# Shaping a helical minibinder against a YbhB/YbcL family protein

A glycine, the one amino acid without a side chain, leaves the backbone open in a loop of this binding site. Around it lie a leucine, an alanine, a phenylalanine and several acidic residues. The site belongs to a YbhB/YbcL family Raf kinase inhibitor-like protein from an unclassified Schaalia, and the binder is a helical miniprotein of 74 residues.

Target sequence: MDLSVRPQAIHPDIAIPCPTSFKLTSPTLIEGEFLPTEHTADGGNISPQLRWENPPVGTESFLLTCFDPDAPTPSGWWHWCVVDIDASVYELVSGAGTSDLELEGAAFHLRADHGEASYFGAAPPKGDREHRYVFTLYALDVPTLHVDDEASIAMAIFLANEHVLGRASITVFYQQK

Starting binder sequence: QDRIYIYLLKFKSPRLLKLLFEFFDKNPEMGDEFYEILYKYFEAKEKGDEEKAEKYKKKLNKLLKKIKEEIKEQ

Computed backbone of the complex, before any changes:
């Protein structure tokens, strides 16, 4: 069976809509462009710098994820998750995904699908079609989700949904031929 | 003892707390400073003194950044 012909997964922003957005940017991620190799598993494996501006009024924390909906699993592939980013923080620096020691304050990583509480870069199967890598920042109306570092990323997002004031994302692509 | 006060903060990661406690065991003076700032922050929040709370939050974050850098240099 050639899995490269499987139906394309629905983009997470369409699957779970959010009417309020805000500014999310990166010096290296450009919406609709390829993921720079410095952020790929076999390249630099370095998490991208992310900056944001003008989150909704009432924001008390942020949740950041990187998700590949195109991975050949029924539930995609989580590459990165940071919870409890304080409302006063406006940036994740390049390399913030290396460990909790790169994060400000009490923010911490949840275990992603590579098995570690860290960023792991794009590594789509060779010969598969392009994969999307969706970097999403959720602005939340609580100072903490009250999850610990054993929570799954899906659990954190499930708990976050009733607290989302706004959401912003950048979608990039990568492929290994 | 002092580890209970840290659980009263937004530090929800046992993994991060373990790193901090191990550091404080080796560096008790910095541990004492961290706990003192934490206590003052909570005291300000309980009294509704947002200006003092913000002051101590900034001091805590600055000290925490220093602690994290020292842990990485191990």
């Amino acid at each position: 069976m050639d899995l490269s012909v499987r139906p394309q997964a629905i983009h997470p922003d369409i699957a779970i809509p959010c009417p309020t957005s805000f500014k999310l940017t990166s010096p290296t991620l450009i919406e609709g462009e390829f993921l720079p190799t410095e952020h790929t598993a076999d390249g630099g494996n370095i998490s991208p710098q992310l900056r944001w501006e003008n989150p909704p009024v009432g924001t008390e924390s942020f949740l950041l994820t990187c998700f590949d909906p195109d991975a050949p699993t029924p539930s995609g592939w989580w590459h990165w998750c940071v919870v409890d980013i304080d409302a006063s923080v406006y940036e994740l620096v390049s390399g913030a995904g290396t460990s909790d020691l790169e994060l400000e304050g009490a923010a911490f990583h949840l275990r992603a699908d590579h098995g570690e509480a860290s960023y792991f870069g794009a590594a789509p199967p060779k010969g598969d079609r392009e994969h999307r890598y969706v970097f999403t920042l959720y602005a939340l109306d609580v100072p903490t989700l009250h999850v610990d570092d054993e929570a799954s990323i899906a659990m954190a997002i499930f708990l976050a949904n009733e607290h989302v004031l706004g959401r912003a994302s950048i979608t990039v692509f990568y492929q290994q031929k | 003892q002092d580890r209970i006060y840290i659980y009263l903060l937004k530090f929800k990661s046992p993994r991060l707390l373990k790193l901090l406690f191990e550091f404080f065991d080796k560096n008790p003076e910095m541990g004492d400073e961290f706990y003192e700032i934490l206590y003052k922050y909570f005291e300000a929040k309980e009294k509704g003194d947002e200006e003092k709370a913000e002051k101590y939050k900034k001091k805590l974050n600055k000290l925490l950044k220093k602690i994290k850098e020292e842990i990485k240099e191990q």

Every structure and every verdict on binding here comes from prediction, not measurement.

The starting binder meets the target through residues 11 to 16, where a loop runs into helix 2, and through one face of helix 4. Each round is compared with the baseline, the best design up to that point.

## Round 1. Positions 11 and 13

With valine in place of Phe11 and histidine in place of Ser13, the predicted outcome for target engagement is a large loss. In the binder's loop, Phe11 rests against the target's Gly105 and Ala106, whereas the smaller valine only grazes target Asp148. His13 stays against target Phe108 but trades serine's hydrogen bond to Asp149 for one to Asp100.

The binder's Leu16 also leaves Ala106, while its Lys12 gains polar contacts. These apparently cannot make up for the lost ones, although the blame cannot be divided between the substitutions. The baseline stays.

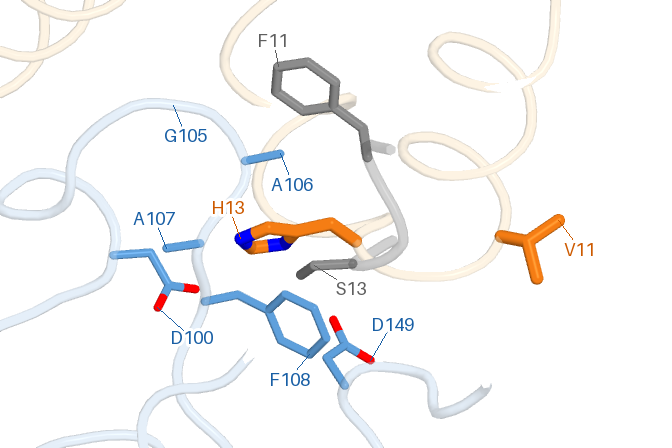
Valine in place of Phe11 and histidine in place of Ser13 near target Gly105, Ala106, Phe108 and Asp149, with old side chains gray, new ones orange and target residues blue. Dashes in these pictures mark polar contacts in a single prediction; the text follows the consensus of the predictions, so the two can differ.

## Round 2. Positions 14 and 15

Checked in silico, arginine in place of Pro14 with tyrosine in place of Arg15 looks like a wash. From helix 2, Arg15 forms salt bridges with target Asp100 and Asp149 and a hydrogen bond to the backbone of His109. Tyr15 gives these up and lies against target Ser99.

Arg14, however, replaces proline's contact with target Asp148 by salt bridges to Asp149 and Glu150. Keeping a positive charge beside this acidic patch may offset the loss. Neither substitution is kept.

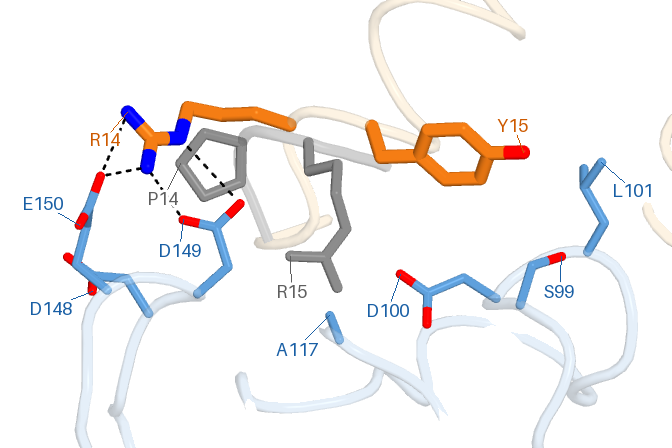
Arginine in place of Pro14 and tyrosine in place of Arg15, with target Ser99, Asp100, Asp148, Asp149 and Glu150.

## Round 3. Position 71

Against the target, tryptophan in place of Ile71 makes for a much worse predicted binder. Both side chains reach from helix 4 to the target's Leu101, so the contacts alone do not explain the drop. Shape may matter here, since a broad, rigid ring cannot fit against a leucine as compact, branched isoleucine does. Ile71 remains.

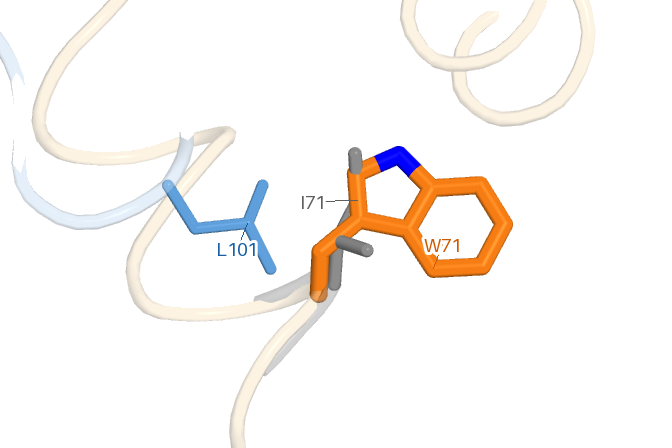
Tryptophan in place of Ile71, beside target Leu101.

## Round 4. Positions 47 and 61

With asparagine in place of Lys47 and phenylalanine in place of Asn61, predicted binding improves over the baseline. Position 47, in helix 3, has no lasting contact with the target in either form. On helix 4, Asn61 only brushes target Gly105, while Phe61 lies against both Gly105 and Asp86.

A longer side chain plausibly closes a gap here, though the change at 47 may also contribute. Both substitutions enter the baseline.

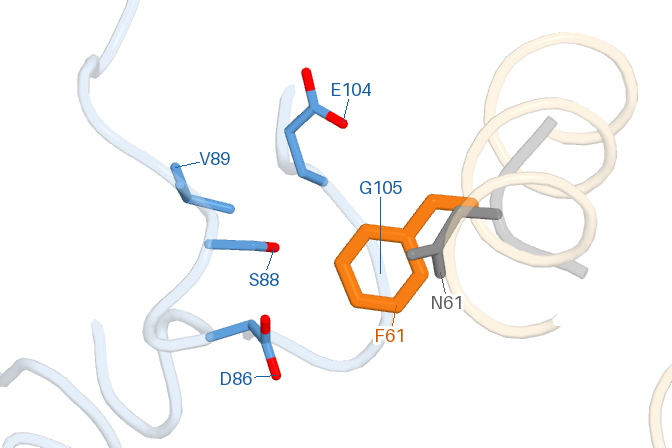
Phenylalanine in place of Asn61, with target Asp86, Ser88, Glu104 and Gly105.

## Round 5. Position 58

The predicted outcome of isoleucine in place of Lys58 is essentially no change in engagement. Although this position is on helix 4, neither side chain holds a contact with the target, so the added hydrophobic surface presumably has nothing to cover. Lys58 stays.

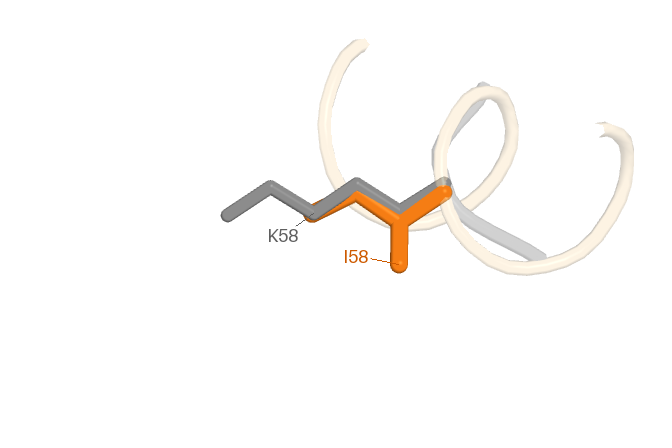
Isoleucine in place of Lys58, with no target residue near enough to draw.

## Round 6. Positions 13 and 68

In silico, glutamine in place of Ser13 with tyrosine in place of Lys68 looks like a severe downgrade. The variant cannot be placed reliably on the target, so only the old contacts are informative.

In the baseline, Ser13 hydrogen-bonds to target Asp149. Lys68, on helix 4, lies along target Leu101 and hydrogen-bonds to the backbone of Leu103 and Gly105. A lysine's flexible, charged tip suits exposed carbonyl oxygens in a way tyrosine is unlikely to copy, and glutamine may crowd the serine's niche. Either could be responsible, and both are dropped.

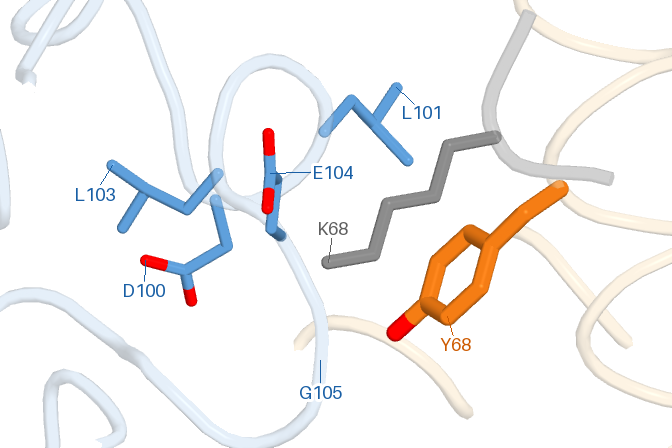
Tyrosine in place of Lys68, with target Leu101, Leu103 and Gly105.

## Round 7. Positions 19 and 64

Asparagine in place of Leu19, together with isoleucine in place of Leu64, makes for a worse binder in the prediction. Leu19 on helix 2 sits against target Leu101, which the polar asparagine scarcely reaches. Ile64 on helix 4 preserves leucine's contact with target Gly105.

Nearby, the binder's Ser13 switches from Asp149 to Asp100, and Arg15 loses its backbone hydrogen bond to Asp149. Poorer cover for Leu101 is a plausible cause, though not an isolated one. The baseline is unchanged.

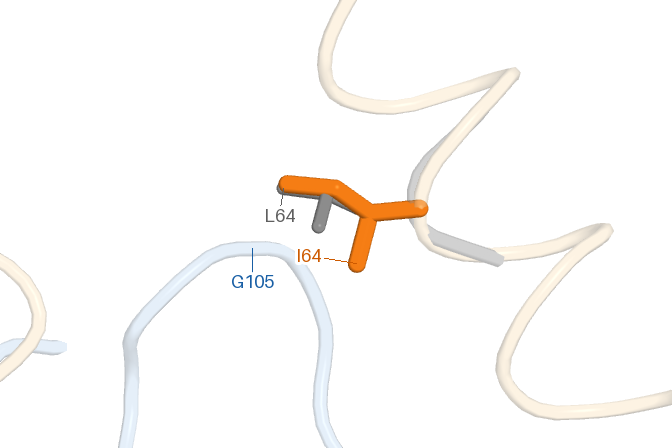
Isoleucine in place of Leu64, beside target Gly105.

## Round 8. Positions 12 and 64

With glutamine in place of Lys12 and isoleucine in place of Leu64, predicted binding holds steady. The loop residue at 12 keeps its contact with target Phe108 and exchanges Thr144 for His146, so its charge seems dispensable. Ile64 again meets Gly105. Its apparent harmlessness here points to Asn19 as the likelier problem in round 7. Neither substitution is adopted.

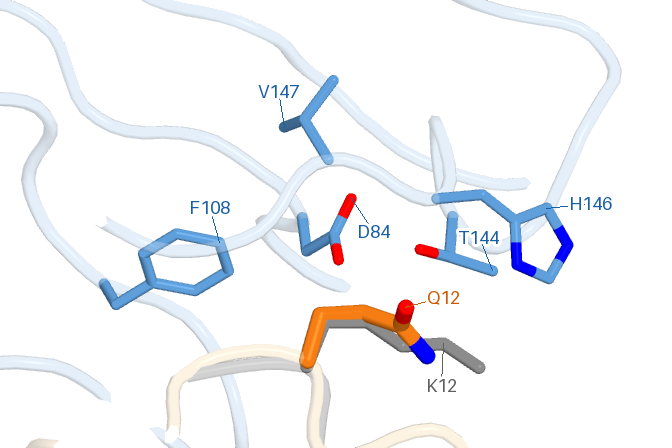
Glutamine in place of Lys12, with target Phe108, Thr144 and His146.

## Round 9. Positions 5 and 64

For glutamate in place of Tyr5 and valine in place of Leu64, the computed outcome is improved engagement. Position 5, in helix 1, makes no stable target contact before or after. Val64 touches target Gly105 as leucine does, and the binder's Lys12 gains a hydrogen bond to target His146.

That bond hints at a small adjustment in fit, but the contacts do not show which substitution helps. Both join the baseline.

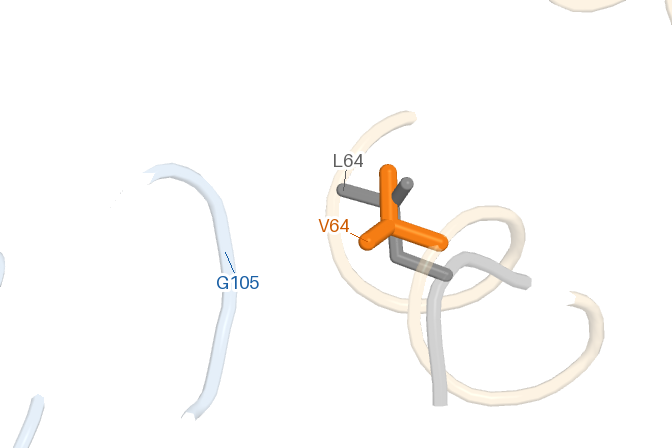
Valine in place of Leu64, beside target Gly105.

## Round 10. Positions 61 and 71

Checked computationally, tyrosine in place of Phe61 with methionine in place of Ile71 looks like a major downgrade. Tyr61 still meets target Asp86 and Gly105, and Met71 still meets Leu101. However, the binder's Leu19 loses Leu101, and its Lys12 loses the bond to His146.

Flexible methionine may support the cluster around Leu101 less well than isoleucine, which would agree with round 3, but this pair alone cannot establish that. Both substitutions are discarded.

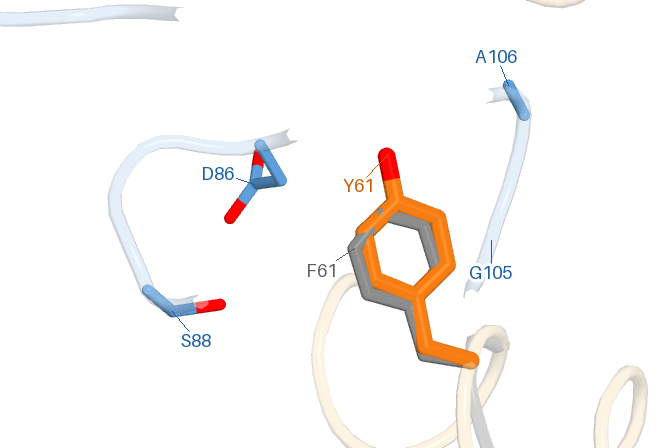
Tyrosine in place of Phe61, with target Asp86, Ser88, Gly105 and Ala106.

## Round 11. Positions 68 and 72

Methionine in place of Lys68 and arginine in place of Lys72 make for a far worse predicted binder, with no trustworthy placement on the target. In the baseline, Lys68 hydrogen-bonds to the backbone of target Asp100, Leu103 and Gly105. Lys72, a helical turn away, touches Leu101 and forms a salt bridge with Glu102.

Arginine retains a positive charge, whereas methionine cannot donate those hydrogen bonds. Together with round 6, this casts suspicion on the loss of Lys68, although it is never replaced alone. Both lysines stay.

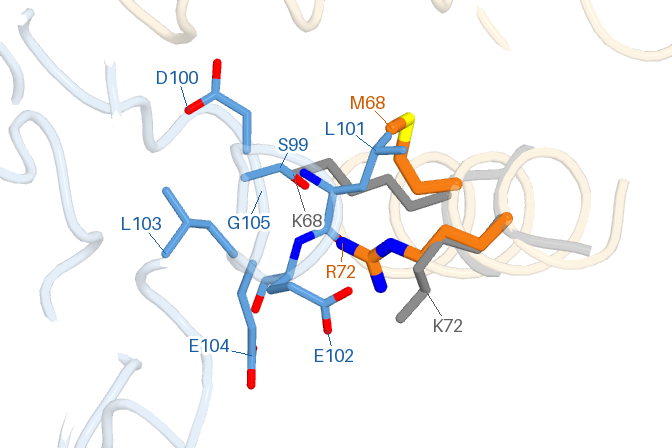
Methionine in place of Lys68 and arginine in place of Lys72, overlaid on the earlier design's pose, with target Asp100, Leu101, Glu102, Leu103 and Gly105.

## Round 12. Positions 14 and 57

With glutamate in place of Pro14 and proline in place of Lys57, predicted binding deteriorates sharply. Pro14 only skims target Asp148 and Asp149. Glu14 makes a backbone hydrogen bond to Asp149 but brings negative charge to an acidic patch, and the binder's Ser13 loses some contact there.

Pro57 abandons lysine's salt bridge with target Asp86 and may also distort helix 4, since proline lacks a backbone amide hydrogen. Either change could be costly, and neither is kept.

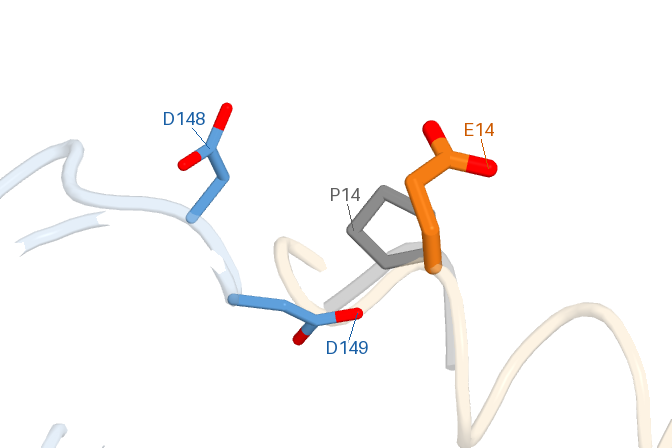
Glutamate in place of Pro14, with target Asp148 and Asp149.

## Round 13. Position 10

The predicted outcome of methionine in place of Lys10 is an improvement in engagement. From helix 1, Lys10 forms a salt bridge with target Asp86. Met10 instead settles against target Ala106, which the binder's Phe11 and Leu16 also touch.

An exposed salt bridge competes with water and often contributes little, and Asp86 still has the binder's Lys57 as a partner. Extending the nonpolar cover over Ala106 is probably worth more. Met10 enters the baseline.

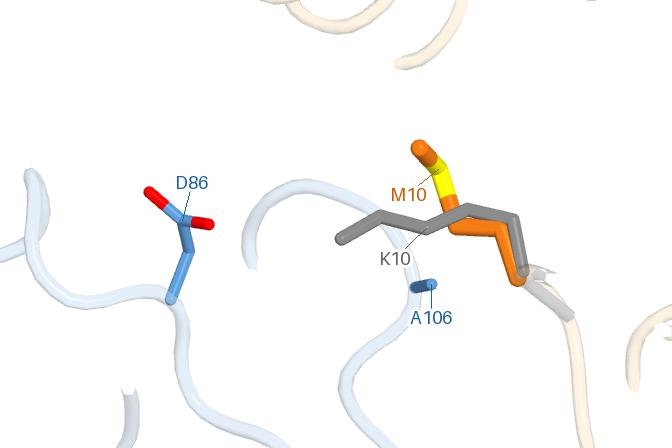
Methionine in place of Lys10, with target Asp86 and Ala106.

## Round 14. Position 11

In silico, histidine in place of Phe11 looks like a steep downgrade. Phe11 touches target Ala106, while the more polar histidine finds no lasting partner. The binder's Leu16 also leaves Ala106, Val64 leaves Gly105, and Lys12 loses His146. New hydrogen bonds from Lys12 and Arg15 to the backbone of target Asp149 evidently do not compensate.

This single substitution, consistent with valine in round 1, suggests that a large nonpolar side chain here seats its neighbours as well as itself. Phe11 stays.

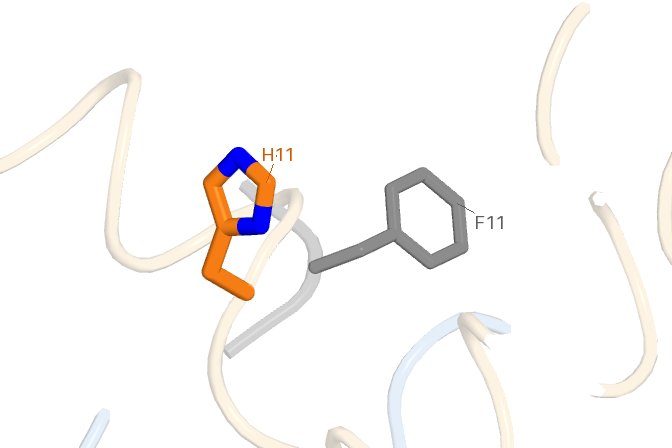
Histidine in place of Phe11, with the old binder overlaid on the new pose and no target residue near enough to draw.

## Round 15. Position 61

Against the target, glutamine in place of Phe61 makes for a binder predicted to be about the same. The ring's contacts with target Asp86 and Gly105 give way to hydrogen bonds with Asp86 and Ser88. This partly polar surface seems to accept either kind of interaction from a side chain long enough to reach it. The baseline keeps Phe61.

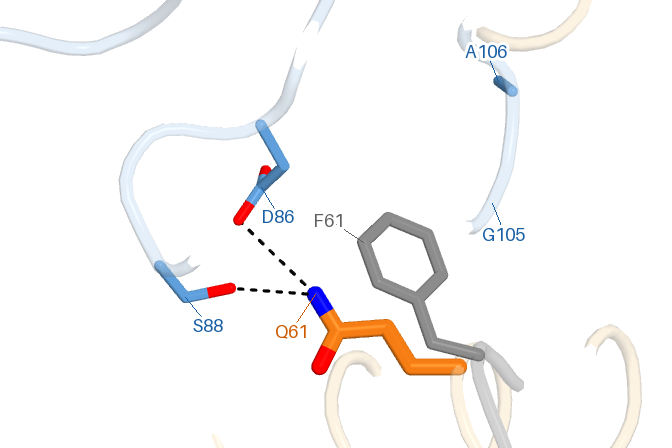
Glutamine in place of Phe61, with target Asp86, Ser88 and Gly105.

## Round 16. Position 64

With leucine in place of Val64, restoring the starting residue, predicted binding holds level with the baseline. Both residues touch target Gly105, though the binder's Lys12 loses its bond to His146. Neither valine nor that bond seems important here. The gain in round 9 may therefore owe something to Glu5, by a route the contacts do not reveal. Val64 is retained.

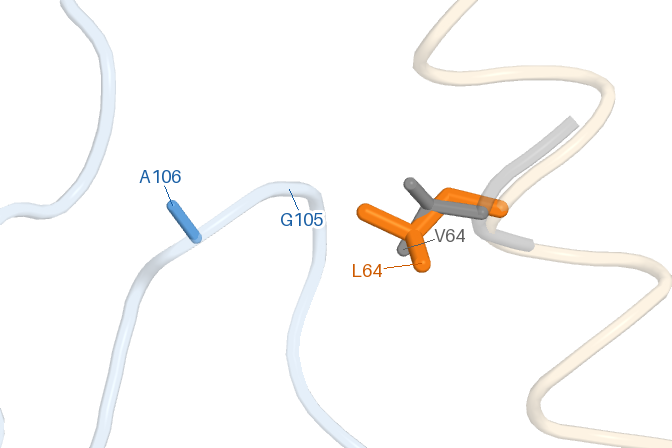
Leucine in place of Val64, with target Gly105 and Ala106.

## Round 17. Position 61

The computed outcome of tyrosine in place of Phe61 is no appreciable change in engagement. Tyr61 keeps the contacts with target Asp86 and Gly105 and adds Glu104, while the binder's Phe11 now reaches Gly105 too. The extra contacts bring no evident benefit, so Phe61 stays. Because tyrosine is tolerated by itself, Met71 becomes the likelier cause of the loss in round 10.

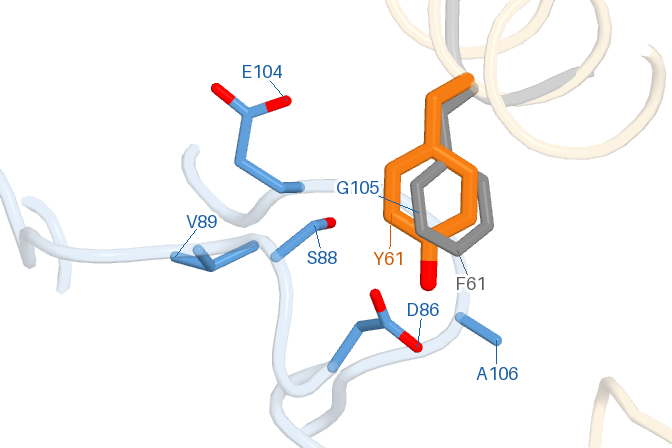
Tyrosine in place of Phe61, with target Asp86, Glu104 and Gly105.

## The resulting design

The best design is the baseline set in round 13. It carries glutamate in place of Tyr5, methionine in place of Lys10, asparagine in place of Lys47, phenylalanine in place of Asn61 and valine in place of Leu64. It is predicted to bind far better than the starting design, and its interface is modelled with confidence.

Final binder sequence: QDRIEIYLLMFKSPRLLKLLFEFFDKNPEMGDEFYEILYKYFEAKENGDEEKAEKYKKKLFKLVKKIKEEIKEQ

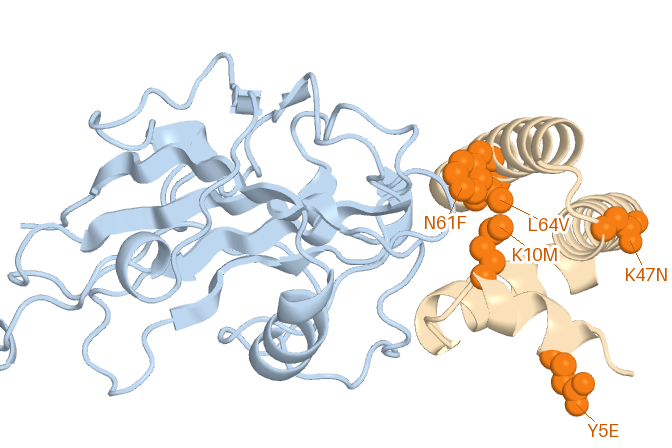
The whole final complex, with the target pale blue, the binder pale orange and the side chains that differ from the start as orange spheres.

## What this target wants

The predictions favor nonpolar cover at two places. Target Ala106 takes the binder's Met10, Phe11 and Leu16, with phenylalanine preferred at 11. Target Leu101 takes Leu19 and a compact, branched Ile71. Single substitutions support the choices at 10, 11 and 71.

Around these patches, the predictions favor positive charges and hydrogen-bond donors, though this evidence comes from paired substitutions. The binder's Lys68 addresses the target backbone from Asp100 to Gly105, Lys72 pairs with Glu102, and Lys57 pairs with Asp86. A small Ser13 and an arginine at 15, or possibly 14, serve Asp149. There is more freedom elsewhere: binder position 61 accepts phenylalanine, tyrosine or glutamine, 64 accepts valine, leucine or apparently isoleucine, and 12 and 58 seem not to need their charge.

The predictions argue most directly against histidine at 11 and tryptophan at 71. With less certainty, they also disfavor valine at 11, methionine at 71, a polar residue at 19, larger residues at 13, an acid at 14, proline within helix 4 and the loss of Lys68.